Shaping a nanobody for a carboxymuconolactone decarboxylase-like protein

A binder that covers charged groups must make up for the water it strips from them. That is the problem at this site on a carboxymuconolactone decarboxylase-like domain-containing protein from Agaricomycetes, where helices bearing acidic and basic side chains lie beside a largely nonpolar loop near the C-terminus.

Target sequence: MSEQRPNERAHKELYDAGMVMRRKVMGDAYVDNQLKQGASDFMRPMQELATGAAWGTIWTRPGLELKQRSLIVIALLASQGKEAELKGHIRGAVNNGASEVEIRETLLHVASYCGAPSGMWSFRVADEAIRKLKEEGLLPA

Starting nanobody (VHH): QVQLVESGGGLVQAGGSLRLSCAASGFTIESFNGAWYRQAPGKEREWVAAIGPSGDITKYADSVKGRFTISRDNAKNTVYLQMNSLKPEDTAVYYCYVARDKKYWGQGTQVTVSA

Modelled complex:
């Protein structure tokens, strides 16, 4: 734990705001599990960056609904092949009210603009995540 | 013995309210997702509402948004469905469902909404 970087109070303020938003989008249980998995000294700066920067400065902005932001993130993660993050953000999108159809249509755009192999891969990942969410009772069967 | 017991169903006039309860015994629901489903005569069971383990995430079918509220009290090991502005088309057997690795269904409680 390095405590001597510049602007430490500002970083804390962003982190605290980001954590509120992160929990609102991803859910307390999911966030608690992610914090537990990323508890090592090595992981801590990355966890702080993700929470303070993206969650604290971008997700907190007006101008897009949280569902719209989740669908954008799903498209970006799918196009870059980020499996663990894609699974997590599909859950977040569902938490924010995205339907299975809206997620499917988002990934069809990925397939069209980023190539069929990326599209097929992202569909397989999403299909599994959606099946799990249905089994959990968070989406209609 | 593990079980879910629904209560609070009955007959109510259109525009009325009912509160369904789903009490769990034999296990603790704190780490489970909660949900309500319903099945009208001759129709398939349909998803109504869902709630995350801490109650921070709630979701609703379009047909009930704004009228129904799902909630939970983990200290009482219970999930609730507050049903307001009831319509005859809400008539169904309502089932409680909780899920994690294991999945449990209640036996159902009848809700009948008369004109």
């Amino acid at each position: 734990m390095s405590e001597q970087r510049p602007n430490e109070r500002a970083h804390k303020e962003l982190y605290d705001a980001g954590m509120v938003m992160r929990r609102k989008v991803m859910g307390d249980a999911y966030v608690d599990n992610q914090l537990k998995q990323g508890a090592s000294d090595f992981m801590r700066p990355m966890q702080e960056l993700a929470t303070g920067a993206a969650w604290g400065t971008i997700w907190t902005r007006p101008g897009l609904e949280l569902k719209q932001r989740s669908l954008i993130v799903i498209a970006l993660l799918a196009s870059q092949g980020k499996e663990a993050e894609l699974k997590g953000h599909i859950r977040g999108a569902v938490n924010n009210g995205a339907s299975e159809v809206e997620i499917r249509e988002t990934l069809l755009h990925v397939a069209s603009y980023c190539g069929a192999p990326s599209g097929m891969w992202s569909f397989r990942v999403a299909d599994e995540a959606i099946r799990k969410l249905k089994e959990e009772g968070l989406l209609p069967a | 013995q593990v079980q879910l017991v629904e209560s609070g169903g009955g007959l109510v006039q259109a525009g009325g309210s009912l509160r369904l309860s789903c009490a769990a015994s034999g296990f603790t629901i704190e780490s489970f997702n909660g949900a309500w489903y319903r099945q009208a005569p001759g129709k398939e069971r349909e998803w109504v509402a869902a709630i995350g383990p801490s109650g921070d995430i709630t979701k609703y079918a379009d047909s009930v948004k704004g009228r129904f509220t799902i909630s939970r009290d983990n200290a009482k090991n219970t999930v609730y469905l507050q049903m307001n502005s009831l319509k005859p088309e809400d008539t169904a057997v309502y089932y409680c469902y909780v899920a994690r690795d294991k999945k449990y269904w209640g036996q159902g409680t009848q809700v009948t909404v008369s004109a």

Every structure here, and every gain, loss or tie, is computed rather than measured. Each candidate is built from the best design so far, the incumbent, and compared with it. Residues are numbered sequentially along each chain, not by an antibody scheme, and all swaps are in the binder.

1. Ile57Asn replaces a CDR2 side chain that rests against the target's Asn95. The candidate scores far below the starting design, which remains the incumbent. No reliable binding pose emerges. Asparagine is similar in size but polar, so the loss may reflect a need for nonpolar surface here.

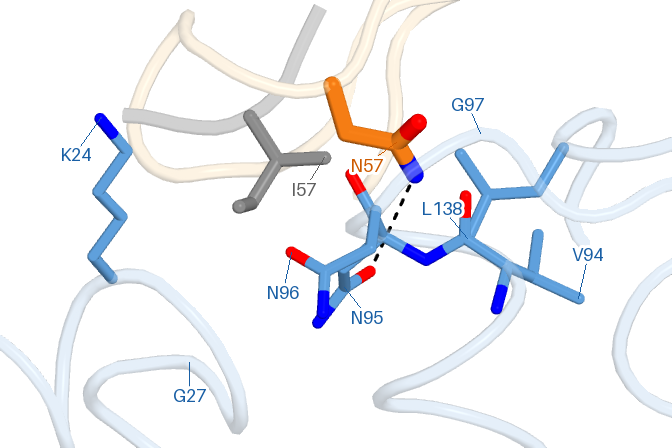
Ile57Asn near target Val94, Asn95 and Leu138, with the old side chain gray, the new one orange and target residues blue. Only one of the repeated predictions is pictured each time, with dashes for its possible hydrogen bonds; the description keeps to bonds found in a majority of the models.

2. Tyr97Arg changes a CDR3 residue that hydrogen-bonds to the backbone of target Glu135 and lies against Gly137. Predicted binding is weaker, and the swap is dropped. The pose is too uncertain to read, but a positive charge near the target's glutamates apparently does not make up for tyrosine's ring and hydroxyl.

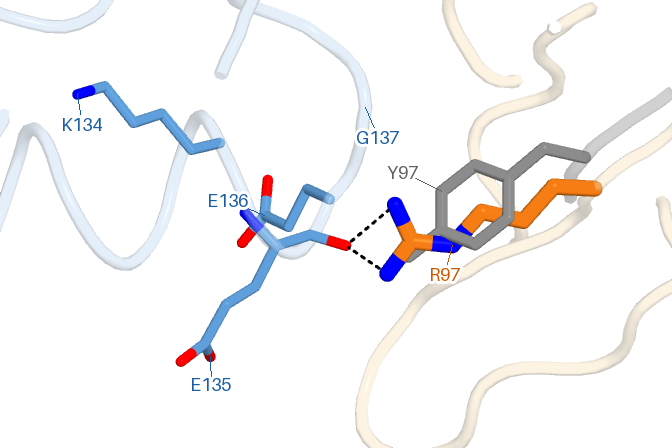
Tyr97Arg beside target Glu135, Glu136 and Gly137.

3. Ser31Thr + Ala35Val + Gly52His alters two CDR1 positions and one in CDR2. Ala35 grazes target Gly137, while the other two make no lasting contact. This candidate scores far above the incumbent and takes its place. His52 hydrogen-bonds to target Asn95, Val35 sits against Gly137, and Thr31 stays unengaged. Meanwhile, binder Asn33 loses its hold on target Glu136, and binder Ala50 leaves target Leu138. Histidine's reach, where glycine had no side chain, is a plausible source of the gain, but that swap is not tested alone.

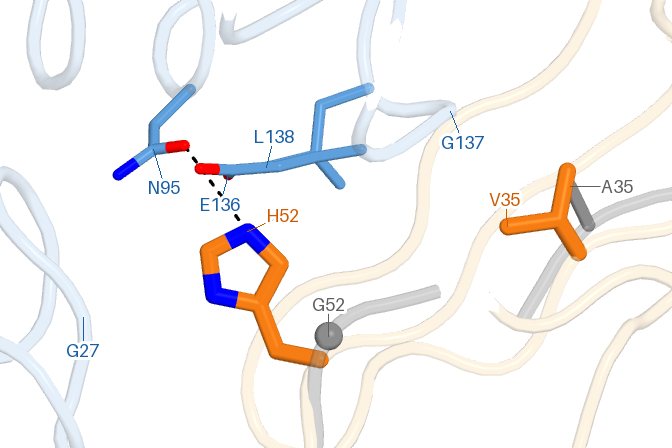
Gly52His and Ala35Val with target Asn95, Gly137 and Leu138.

4. Asn33Ser + Tyr97Phe + Ala99Leu acts opposite the target's C-terminal stretch. Asn33 in CDR1 touches target Leu138, Tyr97 bonds to the Glu135 backbone, and Ala99 in CDR3 brushes Glu135 and Glu136. Predicted binding is far weaker, with no dependable pose. Removing the tyrosine hydroxyl, shortening residue 33 or crowding position 99 could each be responsible.

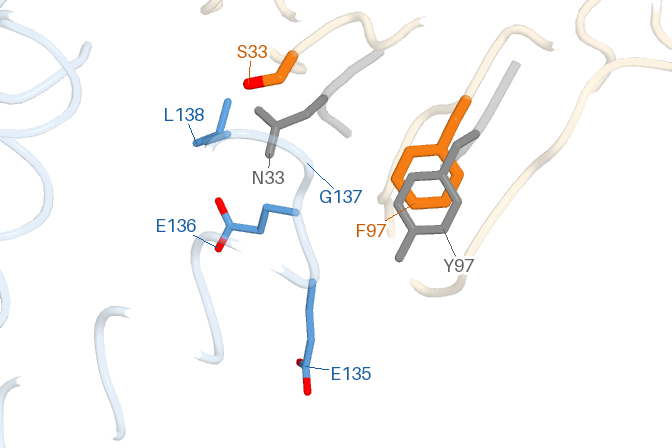
Tyr97Phe and Asn33Ser along target Glu135 to Leu138.

5. Tyr97His puts a smaller polar ring in place of the one that bonds to the backbone of target Glu135. It scores far below the incumbent. His97 makes no lasting contact, and binder Asp56 stops resting on target Asp28, although binder Ala99 settles against Glu136. Histidine is probably too short to reach the backbone as tyrosine does.

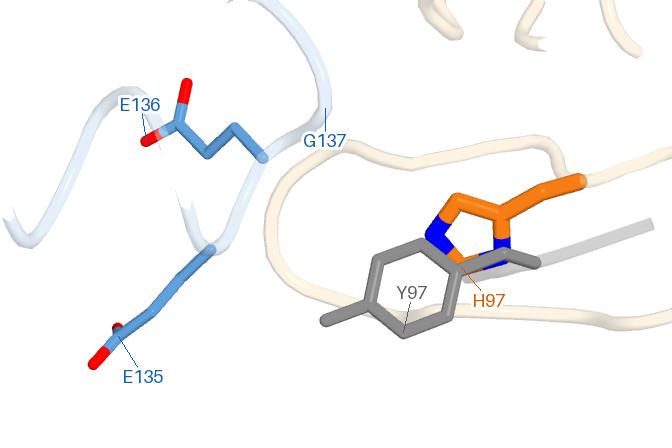
Tyr97His near target Glu135, Glu136 and Gly137.

6. Asp56His removes a CDR2 acid that lies against target Asp28 and hydrogen-bonds to its backbone, bringing like charges close together. The result is far weaker predicted binding. His56 does not engage the target, and the hydrogen bonds from binder His52 to Asn95 and binder Ser54 to Asp28 disappear. Aspartate seems to hold CDR2 in place, a service that may outweigh the repulsion.

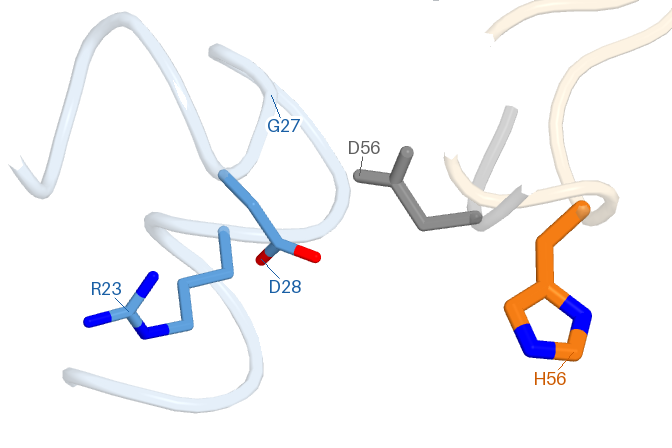
Asp56His near target Arg23, Gly27 and Asp28.

7. Val35Ser places a hydroxyl where valine meets target Gly137. The candidate scores below the incumbent. Ser35 hydrogen-bonds to the Gly137 backbone, and binder Trp47, Ala50 and Tyr97 gain contact with the same loop, while Lys59 loses touch with target Leu138. These contacts do not readily explain the decline, though the new bond may fail to repay the cost of taking a hydroxyl out of water.

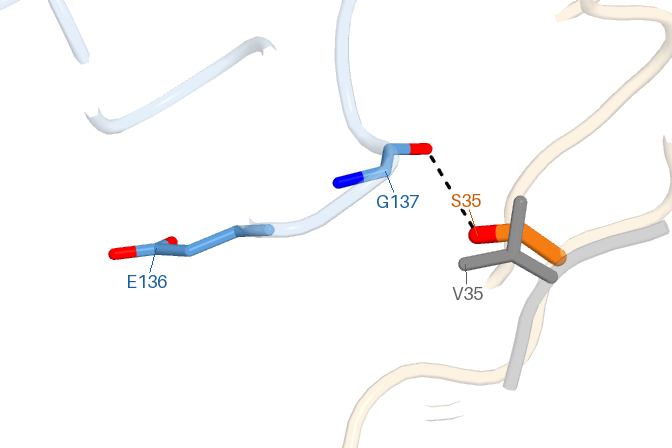
Val35Ser beside target Glu136 and Gly137.

8. Lys59Met exchanges a CDR2 residue that leans on target Val94 and Leu138 and hydrogen-bonds to the Val94 backbone. Predicted binding is stronger, and this becomes the incumbent. Met59 gives up the bond but keeps both nonpolar neighbors. It likely supplies the same snug fit without the cost of partly burying a charge.

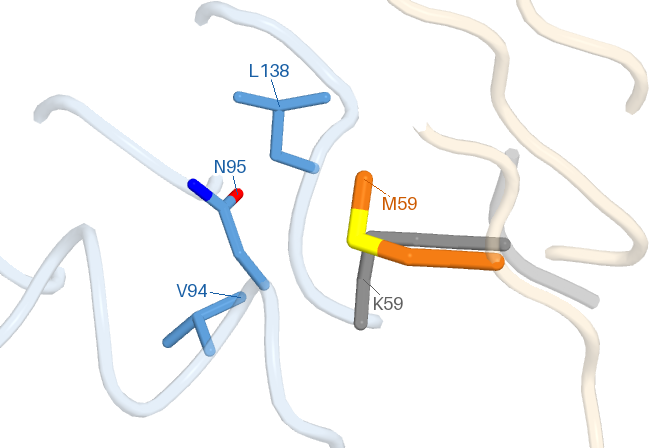
Lys59Met with target Val94, Asn95 and Leu138.

9. Asp56Trp brings a large aromatic ring to the position bonded to the backbone of target Asp28. It scores below the incumbent. Trp56 lies against target Arg23 and Lys24, and CDR3 gains some contact, but the bond from position 56 is gone, as are those from binder Ser54 to Asp28 and binder Asn33 to the Glu136 backbone. As with histidine, a ring appears to be a poor substitute for aspartate's polar anchor.

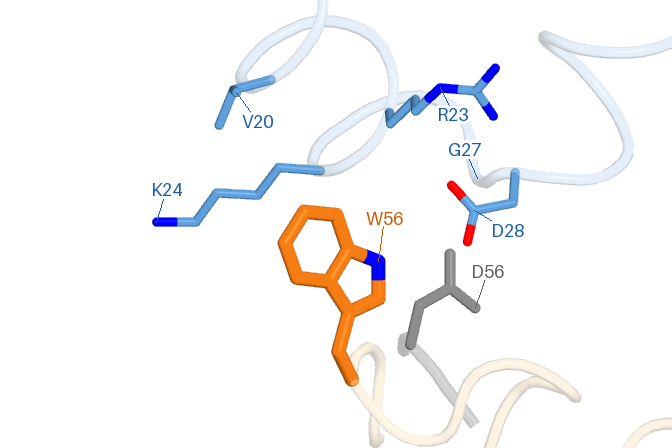
Asp56Trp near target Arg23, Lys24 and Asp28.

10. Lys102Glu reverses the charge of a CDR3 residue with no persistent target contact. Predicted binding is essentially unchanged, so the incumbent stays. Glu102 is also unengaged, and binder Ala99 gains contact with target Glu136. The charge probably sits too far from the interface to matter much.

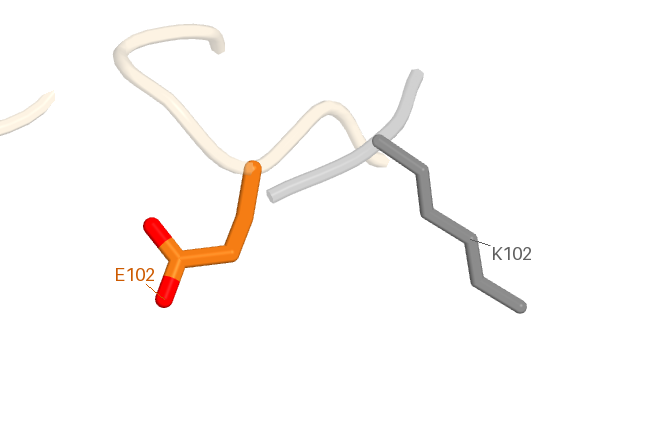
Lys102Glu, with the old binder overlaid on the new pose and no target residue near enough to draw.

11. Ala50Trp greatly enlarges a CDR2 side chain that touches target Leu138. The candidate scores far below the incumbent. Trp50 reaches both Asn95 and Leu138, but the binder shifts: His52 trades its hydrogen bond to target Asn95 for one to the Lys24 backbone, Asn33 loses its bond to Glu136, and Val35 leaves Gly137. The ring seems too bulky for the original fit.

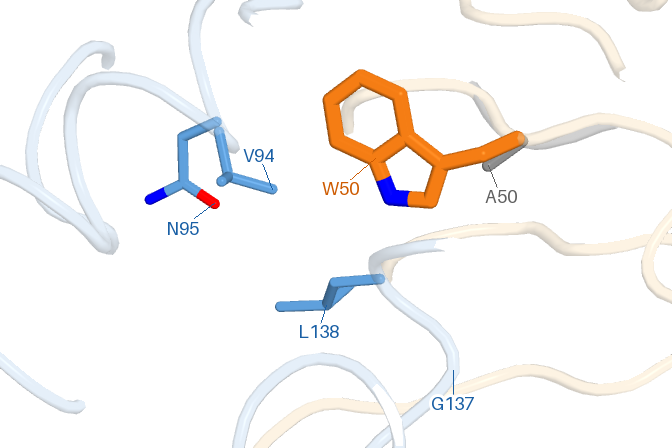
Ala50Trp near target Val94, Asn95 and Leu138, with the old binder overlaid on the new pose.

12. Glu30Ser + Phe32Leu + Arg100Gly + Lys102Glu changes two residues each in CDR1 and CDR3, none in steady contact with the target. The combination scores above the incumbent, and all four swaps carry forward. The new residues also stay clear of the target, but binder Ala99 now meets Glu136 and binder Lys103 forms a salt bridge with Glu135. An indirect effect on loop shape is plausible. Lys102Glu alone is neutral, and no single swap can be credited.

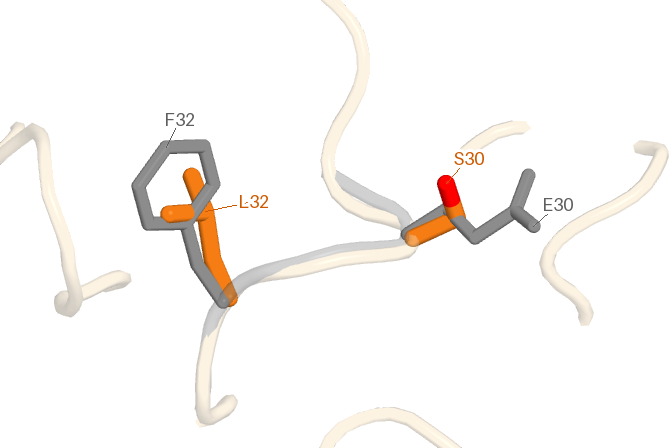
Glu30Ser and Phe32Leu, with no target residue close enough to show.

13. Val35Lys + Asp56Glu + Ile57Thr + Lys103Arg replaces residues that contact target Gly137, Asp28, Asn95 and Glu135, respectively. Predicted binding is far weaker, and the complex cannot be modelled with confidence. Three swaps look fairly mild, yet changes in length or polarity can spoil a close fit, and lysine may be too large for position 35. Their effects cannot be separated.

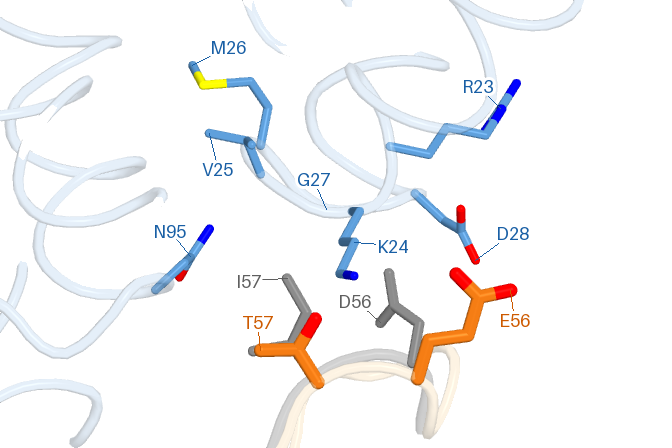
Ile57Thr and Asp56Glu near target Lys24, Asp28 and Asn95, with the candidate overlaid on the earlier pose.

14. Asn33Asp + Asp56Thr + Ile57Glu + Ala99Arg spans all three CDRs. Asn33 bonds to the backbone of target Glu136 and touches Leu138, while the others meet Asp28, Asn95 and Glu136, in that order. The candidate scores far below the incumbent and yields no trustworthy pose. New acids beside an already acidic surface may contribute, as may the loss of Asp56.

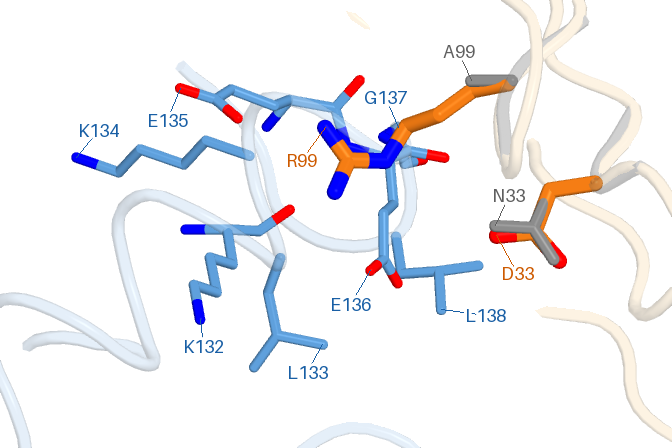
Ala99Arg and Asn33Asp near target Glu135, Glu136 and Leu138, with the candidate overlaid on the earlier pose.

15. Asn33Val + His52Gln + Met59Glu alters residues that surround target Leu138. Asn33 and His52 also bond to the target's Glu136 backbone and Asn95, respectively, and Met59 touches Val94. Binding is predicted to be far weaker, with the pose unresolved. A carboxylate facing valine and leucine is a reasonable suspect, although the other swaps could break hydrogen bonds.

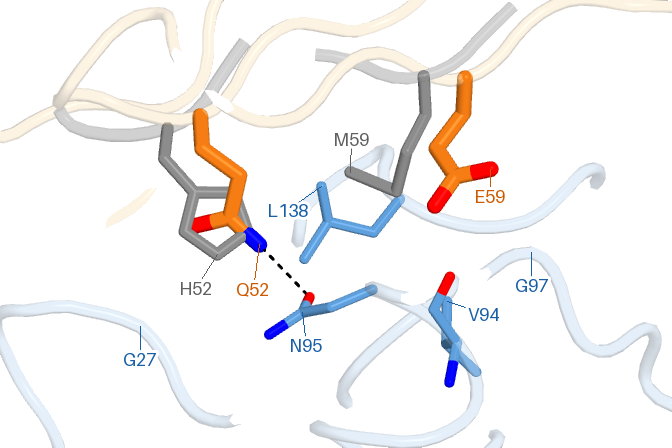
Met59Glu and His52Gln with target Val94, Asn95 and Leu138.

16. Ile57Gln sets a longer, polar side chain where isoleucine rests on target Asn95. It scores far below the incumbent. Gln57 keeps that contact and adds a hydrogen bond to the backbone of target Lys24, but binder Met59 parts from Val94. Together with Ile57Asn, this suggests that isoleucine's branched, nonpolar shape is worth more here than an added bond.

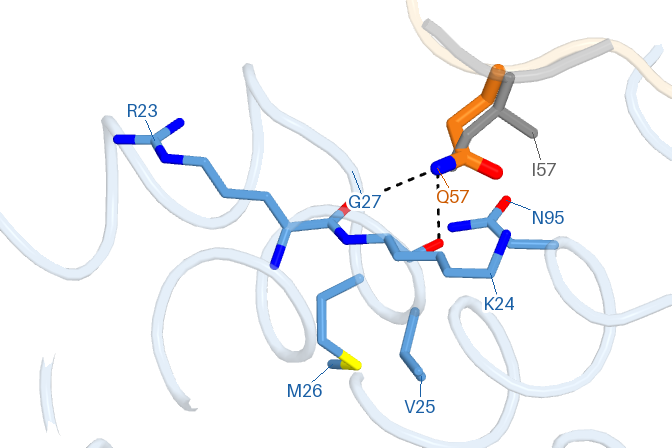
Ile57Gln near target Lys24, Gly27 and Asn95.

17. Ser54Arg replaces a small CDR2 residue that hydrogen-bonds to target Asp28. Predicted binding is stronger, making this the new incumbent. Arg54 lies along target Asp28 and Ala29 and forms a salt bridge with Asp32. Matching this acidic patch apparently outweighs both the nearby positive charge of target Arg23 and the loss of binder Lys103's salt bridge to Glu135.

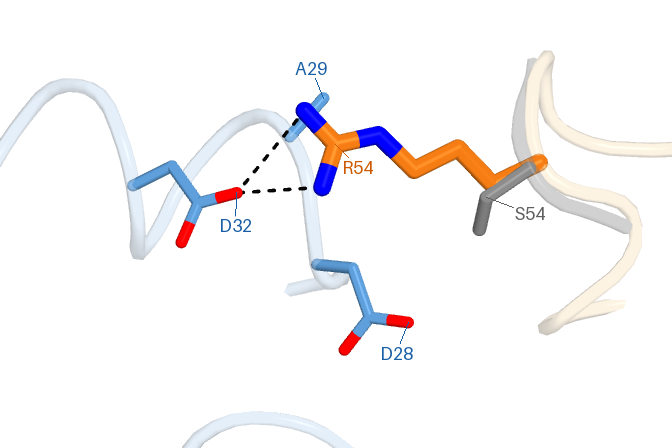
Ser54Arg with target Asp28, Ala29 and Asp32.

18. Val35Ala restores the starting residue at the position touching target Gly137. The candidate scores about level with the incumbent, so valine stays. Ala35 still meets Gly137, suggesting that either small nonpolar residue serves. This also hints that valine is not the main source of the gain in candidate 3, though the surrounding sequence now differs.

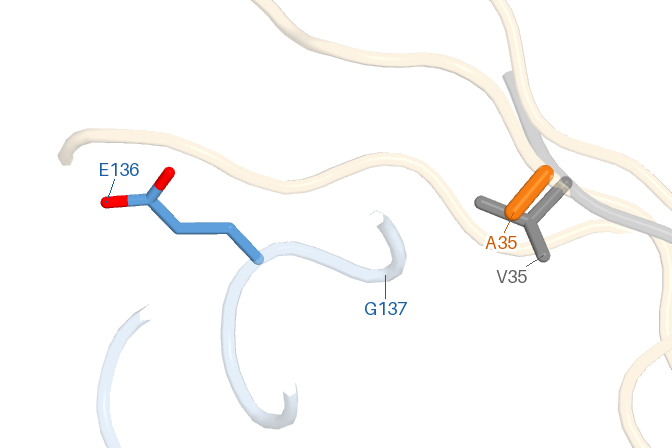
Val35Ala beside target Glu136 and Gly137.

The best design is candidate 17, which scores far above the start and has a confidently predicted interface. It carries Glu30Ser + Ser31Thr + Phe32Leu + Ala35Val + Gly52His + Ser54Arg + Lys59Met + Arg100Gly + Lys102Glu.

Final sequence: QVQLVESGGGLVQAGGSLRLSCAASGFTISTLNGVWYRQAPGKEREWVAAIHPRGDITMYADSVKGRFTISRDNAKNTVYLQMNSLKPEDTAVYYCYVAGDEKYWGQGTQVTVSA

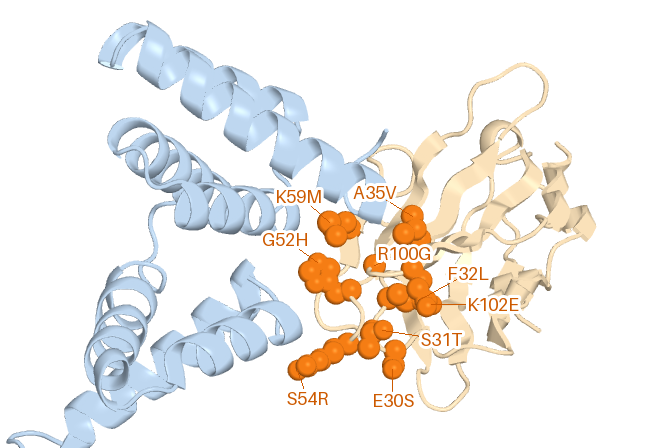
The final complex, with the target pale blue, the binder pale orange and side chains that differ from the start as orange spheres.

The predictions favor a binder whose CDR2 carries much of the interface. Against the target's Val94, Asn95 and Leu138, they favor nonpolar Ile57 and Met59, alongside a hydrogen-bonding His52 and a small residue at position 50. Against the acidic helix bearing Asp28 and Asp32, they favor a long, positive side chain at binder position 54 and an aspartate at 56 to bond with the backbone.

The target's C-terminal stretch is held largely through its backbone: binder Tyr97 bonds to Glu135, Asn33 to Glu136, and framework Trp47 to Gly137. Trp47 also covers target Leu139 and Pro140, though of these three binder residues only Tyr97 is tested alone. Position 35 suits valine or alanine, and loop residues outside the interface may help indirectly.

The changes to avoid, by these predictions, are polar amides at 57, serine at 35, great bulk at 50, aromatic rings at 56, and histidine or arginine at 97. At this site, an added hydrogen bond or a removed charge clash should be judged by what happens to the contacts around it.